Student: The target is an acylphosphatase from Oscillospiraceae: MPAASFLKDVYKIMRYRVKVTGMVQGVGFRYYVSQSAANLGLTGWVKNQWDASVSLEVQGSACKLEQFLKEVQYGNAFAQVDALDCKKIAEQPGESRFEIIR

The starting antibody Fv, numbered sequentially along each chain: VH: EVQLQQSGAELVRPGALVKLSCKASGFTDTDGDMHWVKQRPEQGLEWIGRIGPNKILRIYDPKFQGKASITADTSSNTAYLQLSSLTSEDTAVYYCAREIFRNGVYFILYWGQGTSVTVSS VL: DIQMTQSPASLSVSVGETVTITCRASENVGINLAWYQQKQGKSPQLLVYAASKLADGVPSRFSGSGSGTQYSLKINSLQSEDFGNYYCQHLLTWDIVTFGGGTKLEIK

The predicted pose of the binder on its target:
């Protein structure tokens, strides 16, 4: 069960930059990430990188971010996620959608 | 008996890379994150980041972007902190610390003994 | 980021006195606050978790209180082994962790 301390933080808005490594390109992973974020009401973006990783920024409530990061860790049926390196960054005011960047 | 055993002191050159280790033993739970904390001489505690129990999710303080990389090896119950592009500002004692879940909350209970890193020119 | 402002920065007191150290969070951290003691040359040791719960083996002369943004660590009947540095710390699941700046407690 989530700790009482976790429930208290459910409404705090945060933003993360995330680097995802593994077998994550060419497997529909960016689409999976974007759908997960949209379903959770999160905003930000996701992009393939030249080094075969996927980068993303994601913003929203702490509760929804936790669920999102769990979903990203498990991936879709074809992806293998080896690491998520997350860094907390400043919020971007006025962001209203989650985009795939090509 | 629960223990976090850290690797020995490091004397390294500026610009070098160092990888510190923290071996966990005696833990019966698997749910808590391993944390890394920096303490410069005569200074307070500075949180670097954490790695989740499945060893995939890592969260860092932005001050350590590009500086720190946290990894772990499940087979050896060992977490690692890698510091790159070392400068004199990286001279510090580095602690690993393990959170546990008890009474409905997470908190850091166990600390390693610390690893001294000295960066000298 | 949540800032943890700890006061006083240093304190010189006599054995037997009662000491109160305070910690203010820039945002509501609820019960997600812990207190640590660090003696010179040693690793930090947990005193209090969940704002007010005493860690195993910690003497009952220590107590934590507070909620929201204001927290205190109280040491009744101070003993000579209590000198050292004290840090407050918040830990929110899946967030960064912040320590207070510390309080150096010296025995007069």
């Amino acid at each position: 069960m989530p700790a009482a301390s976790f429930l208290k933080d459910v409404y705090k808005i945060m933003r993360y930059r995330v680097k995802v490594t593994g077998m994550v390109q060419g497997v529909g992973f960016r689409y999976y990430v974007s759908q997960s974020a949209a379903n959770l009401g999160l905003t930000g973006w996701v992009k393939n990188q030249w080094d075969a990783s996927v980068s993303l920024e994601v913003q929203g409530s702490a509760c929804k971010l936790e669920q999102f990061l769990k979903e990203v860790q498990y991936g879709n049926a074809f992806a293998q996620v080896d690491a998520l390196d997350c860094k907390k960054i400043a919020e971007q005011p006025g962001e209203s959608r989650f985009e795939i960047i090509r | 008996e629960v223990q976090l055993q850290q690797s020995g002191a490091e004397l390294v050159r500026p610009g070098a890379l160092v990888k510190l280790s923290c071996k966990a033993s005696g833990f019966t739970d698997t749910d808590g994150d391993m944390h890394w904390v920096k303490q410069r001489p005569e200074q307070g505690l500075e949180w670097i980041g954490r790695i989740g129990p499945n060893k995939i999710l890592r969260i860092y303080d932005p001050k350590f972007q590009g500086k720190a990389s946290i990894t772990a090896d499940t087979s050896s119950n060992t977490a690692y902190l890698q510091l790159s592009s070392l400068t004199s500002e990286d001279t510090a004692v580095y602690y690993c610390a393990r959170e546990i879940f008890r009474n409905g909350v997470y908190f850091i209970l166990y600390w390693g003994q610390g690893t001294s890193v000295t960066v000298s020119s | 980021d949540i800032q943890m402002t700890q006061s006083p920065a240093s304190l010189s007191v006599s054995v037997g006195e009662t000491v109160t150290i305070t910690c203010r969070a820039s945002e509501n951290v609820g019960i997600n606050l812990a207190w640590y003691q660090q003696k010179q040359g040693k690793s930090p040791q947990l005193l209090v978790y969940a704002a007010s719960k005493l860690a195993d083996g910690v003497p009952s002369r220590f107590s934590g209180s507070g909620s929201g943004t204001q927290y205190s660590l109280k040491i009744n009947s101070l003993q000579s082994e209590d000198f050292g540095n004290y840090y407050c710390q918040h830990l929110l699941t899946w967030d960064i962790v912040t320590f207070g700046g510390g309080t150096k407690l010296e025995i007069k």

Tutor: Every structure here is predicted, and each outcome is computed from its interface rather than measured.

Student: What do heavy-chain I59A and light-chain D95N do?

Tutor: I59 rests against target C86, while D95 forms salt bridges with target K12 and K88 and touches M14. The candidate scores far below the starting design, our baseline. No reliable pose emerges; lost packing, lost charge or both may be responsible.

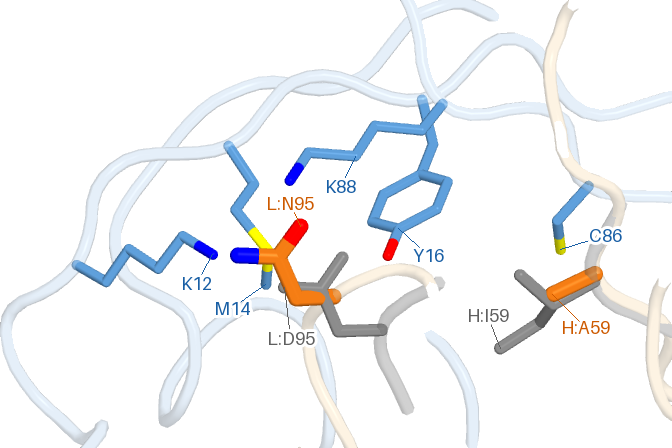
Light-chain D95N and heavy-chain I59A overlaid on the earlier pose near target K12, C86 and K88, with old side chains gray, new ones orange and target residues blue. In every panel, a dashed line is a polar contact in that particular model; some don't hold up in repeat predictions, and the text doesn't count them.

Student: And heavy-chain I59V with light-chain L92I?

Tutor: I59 contacts target C86, and L92 grazes target D9 and K12. This ranks worse. V59 hardly reaches C86 and I92 makes no lasting contact, suggesting looser packing.

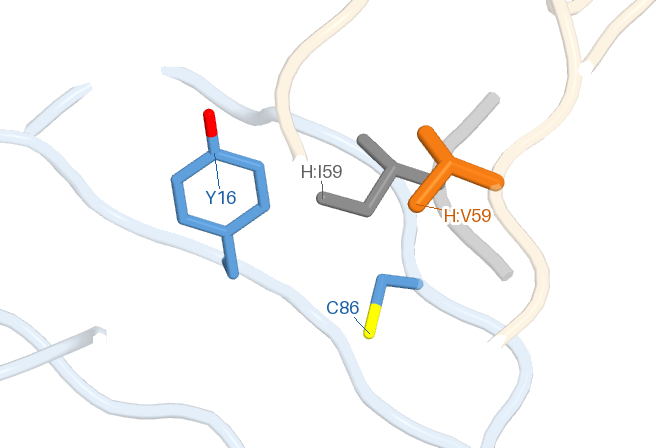
Heavy-chain I59V beside target Y16 and C86.

Student: What about heavy-chain Y106G with light-chain D95N?

Tutor: Y106 has no stable contact, whereas D95 pairs with target K12 and K88. Predicted binding is weaker. The pose differs, and neither new residue engages the target. Neutral asparagine cannot form those salt bridges, a plausible cost in both D95N candidates.

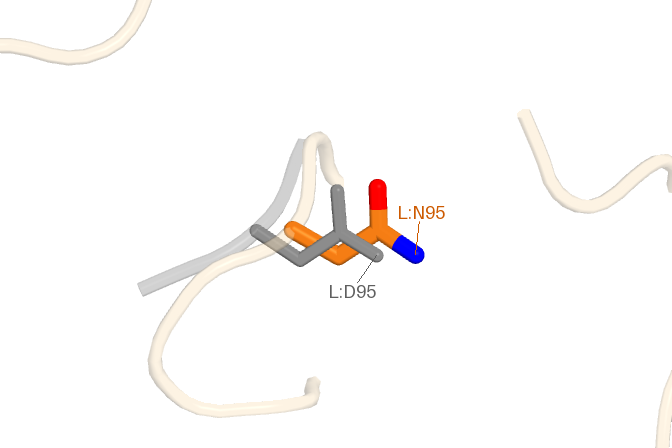
Light-chain D95N, with the old binder overlaid on the new pose and no target residue close enough to draw.

Student: Suppose we combine heavy-chain R58I and F101W with light-chain G30Q?

Tutor: R58, in CDR-H2, makes backbone hydrogen bonds with target L84 and C86 and a salt bridge with D85. F101 has no steady partner, and G30 brushes target K8. The candidate ranks far worse, with no dependable pose. Losing arginine's charge is one possible cause.

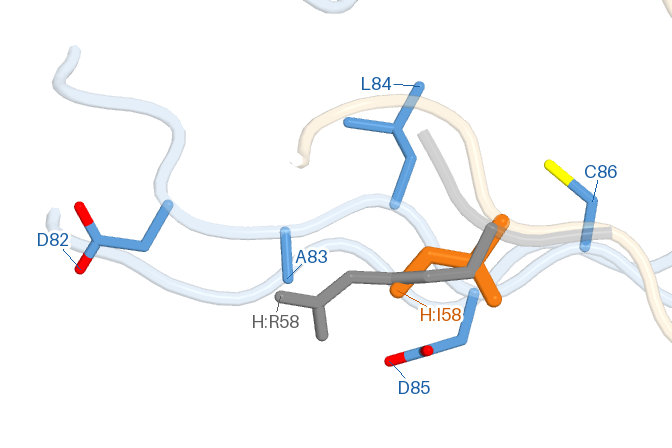
Heavy-chain R58I overlaid on the earlier pose, along target D82 to C86.

Student: How do heavy-chain G104N and light-chain W94M fare?

Tutor: G104 grazes target S5. W94, in CDR-L3, hydrogen-bonds to target Y16 and E66 and leans on E66 and L69. The pair is expected to enhance affinity greatly and becomes the baseline. M94 keeps the backbone bond to Y16 and nestles against target A62, E66 and L69, while N104 only brushes target M1. Flexible methionine may fit this helix better than a rigid ring, though neither substitution is isolated.

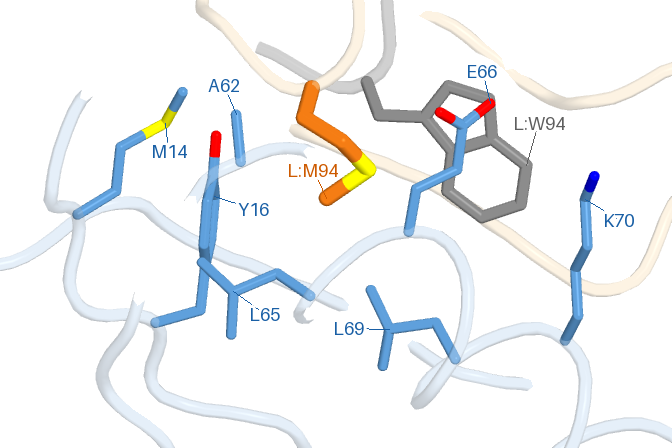
Light-chain W94M among target Y16, A62, E66 and L69.

Student: What happens with heavy-chain I56M, R58L and I59Y?

Tutor: I56 contacts target Q73, D82 and A83 and bonds to the L84 backbone. R58 holds that same strand, and I59 lightly touches target Y16 and C86. The result is far inferior by the score. There is no trustworthy pose, so disrupted strand pairing is only a guess.

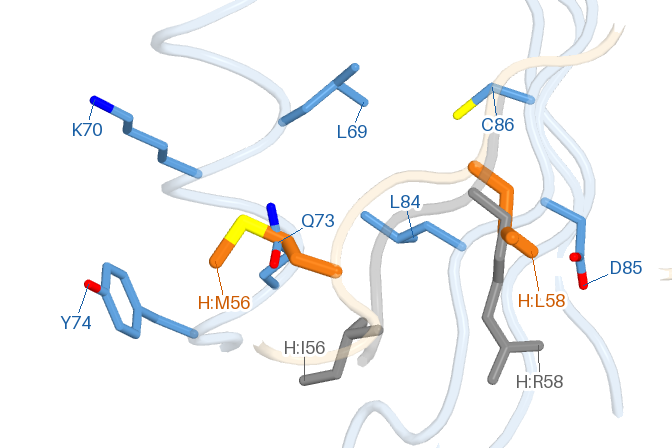
Heavy-chain I56M and R58L overlaid on the earlier pose near target Q73, L84 and D85.

Student: And heavy-chain R58Y with light-chain I31K?

Tutor: R58 pairs with target D85, and I31 skims target S5. Predicted binding is much weaker, again without a reliable pose. Isoleucine, leucine and tyrosine all remove the charge at 58, which suggests it matters, although each comes with other substitutions.

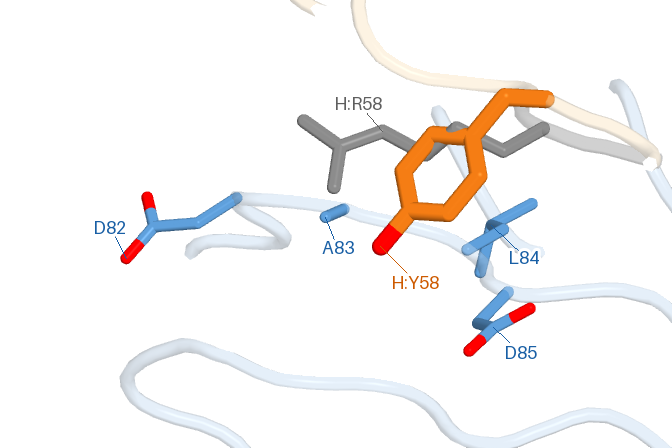
Heavy-chain R58Y beside target D82 to D85.

Student: What of heavy-chain L57I with light-chain I96P?

Tutor: L57 lies against target L69 and L84, and I96 against target K88. This scores above the baseline, and both substitutions carry forward. I57 meets the target helix at L69, K70 and Q73, while P96 retains K88. Better helix packing or a stiffer CDR-L3 may outweigh contacts lost elsewhere, including the hydrogen bond from heavy-chain N54 to target Q73 and the salt bridge from light-chain D1 to target K88.

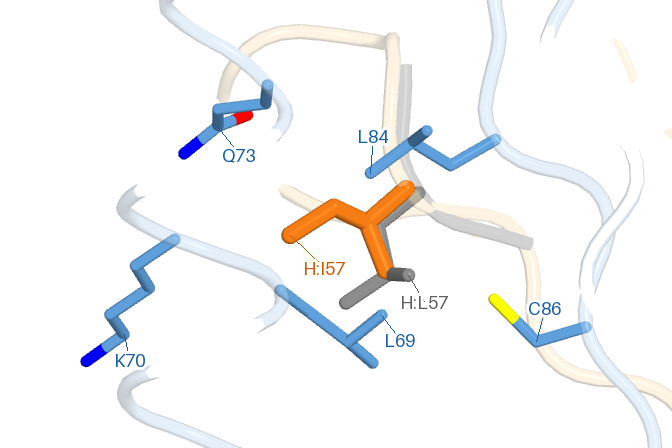
Heavy-chain L57I near target L69, K70, Q73 and L84.

Student: How about light-chain V29Q and M94R?

Tutor: V29 makes no lasting contact, but M94 now sits among target M14, Y16, A62, L65, E66 and L69. The pair is expected to reduce affinity sharply. The pose shifts, Q29 grazes target K12, and R94 gains a salt bridge with E66 but loses the nonpolar contacts. A charge pair apparently cannot replace filling this largely hydrophobic patch.

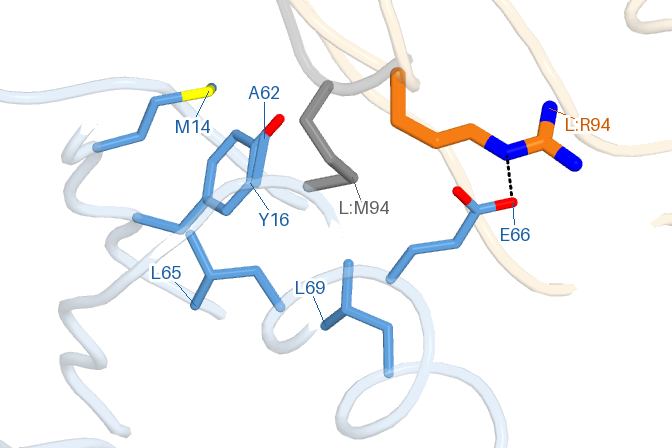
Light-chain M94R among target M14, Y16, L65, E66 and L69.

Student: What follows from heavy-chain K55G and F101Y plus light-chain T93S?

Tutor: K55 barely reaches target D82, F101 has no steady partner, and T93 rests on target E66. The candidate ranks better and becomes the baseline. S93 hydrogen-bonds to target E66 and the S5 backbone and touches F6, while G55 and Y101 add no contacts. The heavy-chain N54 and light-chain D1 interactions also return. The smaller serine may settle more closely, but the credit belongs to the set.

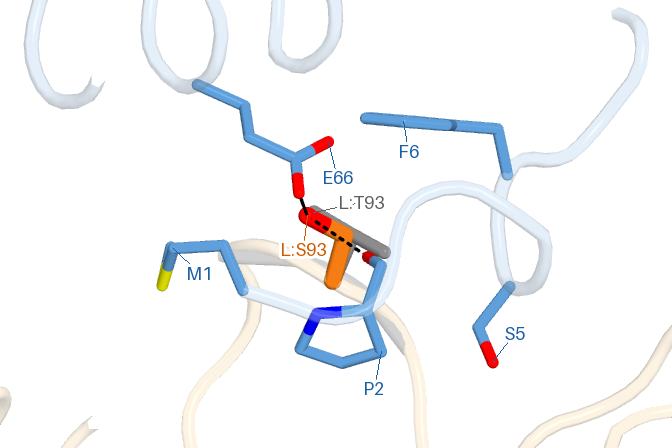
Light-chain T93S near target S5, F6 and E66.

Student: And heavy-chain I57M with light-chain S93E?

Tutor: I57 touches target L69 and Q73, and S93 links target S5, F6 and E66. This scores far below the baseline. M57 trades Q73 for target L84, while E93 loses serine's hydrogen bonds and puts a negative charge beside E66. Repulsion probably contributes.

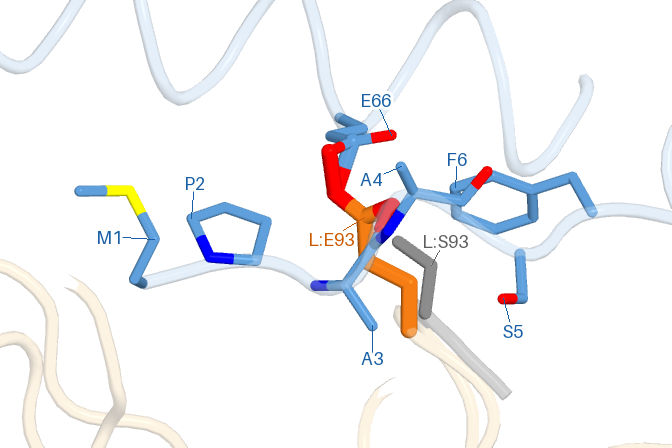
Light-chain S93E near target S5, F6 and E66.

Student: What do heavy-chain D33Y and light-chain L92M change?

Tutor: D33 skims target M1, and L92 skims target S5 and L7. The ranking is about level, so the baseline stays. Neither new residue holds a contact, and some packing on target P2 and F6 disappears elsewhere, suggesting that these contacts count for little.

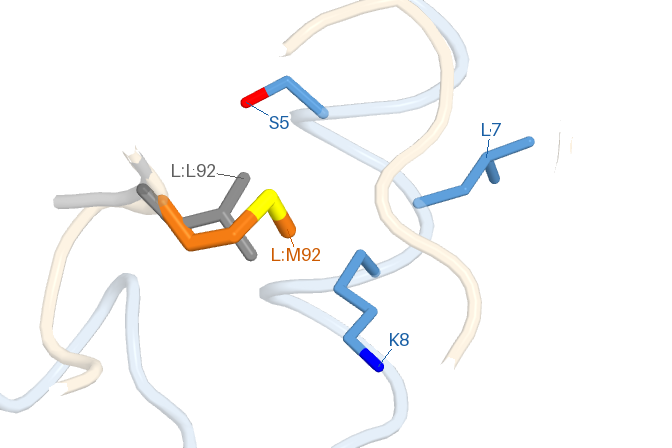
Light-chain L92M beside target S5, L7 and K8.

Student: What about light-chain S93T, M94W and P96L?

Tutor: S93 bonds to target S5 and E66, M94 fills the hydrophobic patch, and P96 meets target K88. The candidate is inferior by the score. L96 keeps K88, but T93 lacks serine's hydrogen bonds, and W94, though bonded to Y16 and E66, misses target M14, A62 and L65. That fits a preference for methionine without proving it.

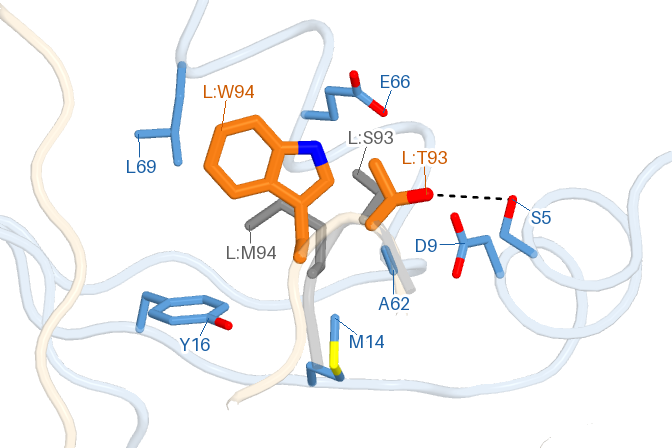
Light-chain M94W and S93T near target S5, Y16, A62, E66 and L69.

Student: Suppose we make heavy-chain I56E and light-chain L92E?

Tutor: I56 lies against target Q73, D82, A83 and L84, while L92 brushes target S5 and L7. Predicted binding is far weaker. In a shifted pose, E56 keeps its backbone bond and hydrogen-bonds to Q73, but stops packing against A83 and L84. E92 pairs with target K8 yet sits near D9. Lost nonpolar contact and charge repulsion could both contribute.

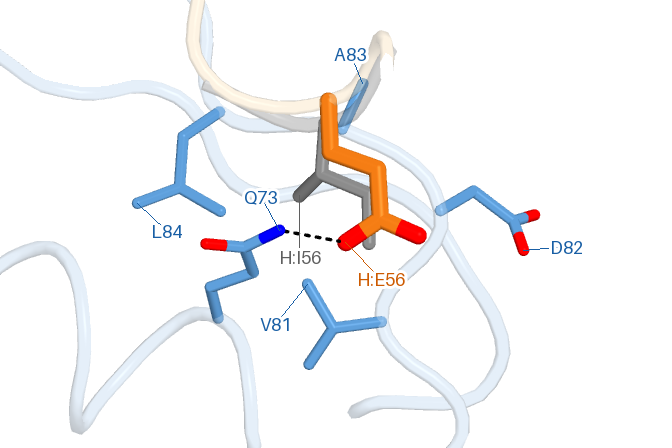
Heavy-chain I56E among target Q73, D82, A83 and L84.

Student: How do heavy-chain E99Y and light-chain L91T compare?

Tutor: E99 grazes target P2, and L91 grazes target S5. The candidate scores about the same and is not kept. Neither new residue engages the target. The pose shifts, and target D85 loses its salt bridge with heavy-chain R58 and hydrogen bond with heavy-chain Y60. The contacts do not explain this tolerance, which cautions against treating that salt bridge as essential.

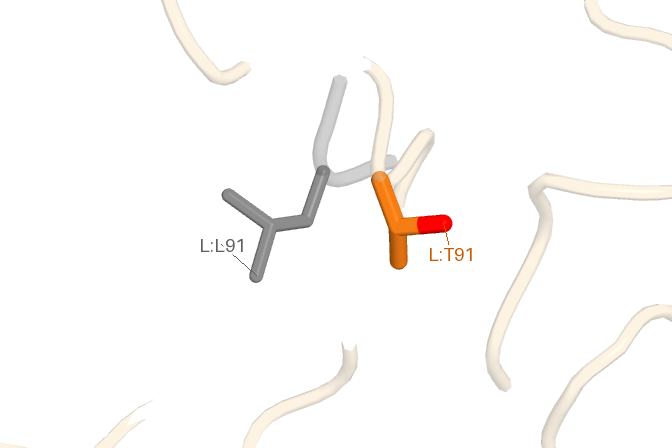
Light-chain L91T, with no target residue close enough to draw.

Student: And heavy-chain N104G with light-chain N32H and S93L?

Tutor: N104 brushes target A4, N32 brushes target A4, S5 and L7, and S93 engages target S5, F6 and E66. Predicted affinity is essentially unchanged, and the baseline stands. H32 skims S5, while G104 and L93 have no stable contacts. Serine's hydrogen bonds therefore seem dispensable here, making charge the likelier problem with glutamate at 93.

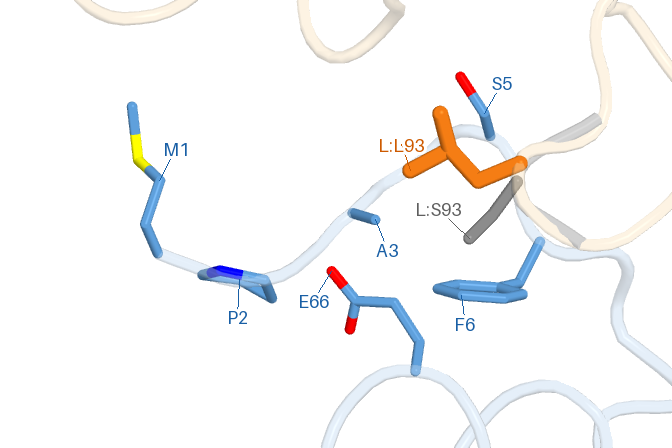
Light-chain S93L near target S5, F6 and E66.

Student: Which design ranks best overall?

Tutor: It carries heavy-chain K55G, L57I, F101Y and G104N with light-chain T93S, W94M and I96P, and scores far above the start with a confidently predicted interface: VH: EVQLQQSGAELVRPGALVKLSCKASGFTDTDGDMHWVKQRPEQGLEWIGRIGPNGIIRIYDPKFQGKASITADTSSNTAYLQLSSLTSEDTAVYYCAREIYRNNVYFILYWGQGTSVTVSS VL: DIQMTQSPASLSVSVGETVTITCRASENVGINLAWYQQKQGKSPQLLVYAASKLADGVPSRFSGSGSGTQYSLKINSLQSEDFGNYYCQHLLSMDPVTFGGGTKLEIK

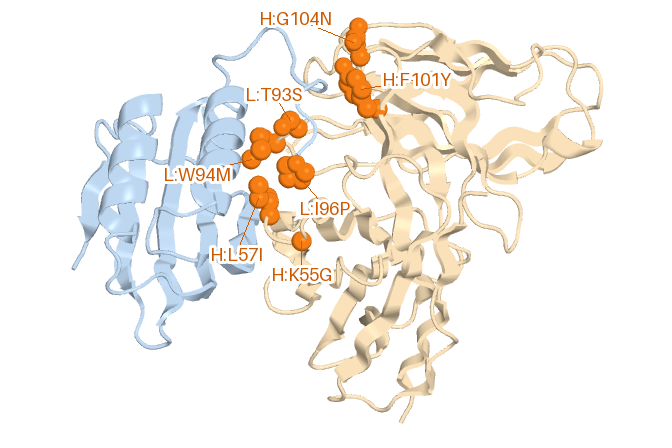
The final complex, with the target pale blue, the binder pale orange and side chains that differ from the start as orange spheres.

Student: What does this target want from a binder?

Tutor: The predictions favor two anchors, though the substitutions come in groups and individual roles are inferred. In one, heavy-chain I56, R58 and Y60 pair their backbones with the target strand at L84 and C86. The preferred side chains are nonpolar at 56, isoleucine at 57 against target L69 and Q73, arginine at 58 beside target D85, and isoleucine at 59 against target Y16 and C86.

In the other, light-chain 94 favors flexible, nonpolar methionine in the patch around target M14, A62, L65 and L69. Beside it, the predictions favor an uncharged residue such as serine at 93, an acid at 95 for target K12 and K88, and proline at 96.

They disfavor acids at heavy-chain 56 or light-chain 93, arginine or tryptophan at light-chain 94, shrinking heavy-chain I59, and replacing heavy-chain R58 or light-chain D95 with neutral residues.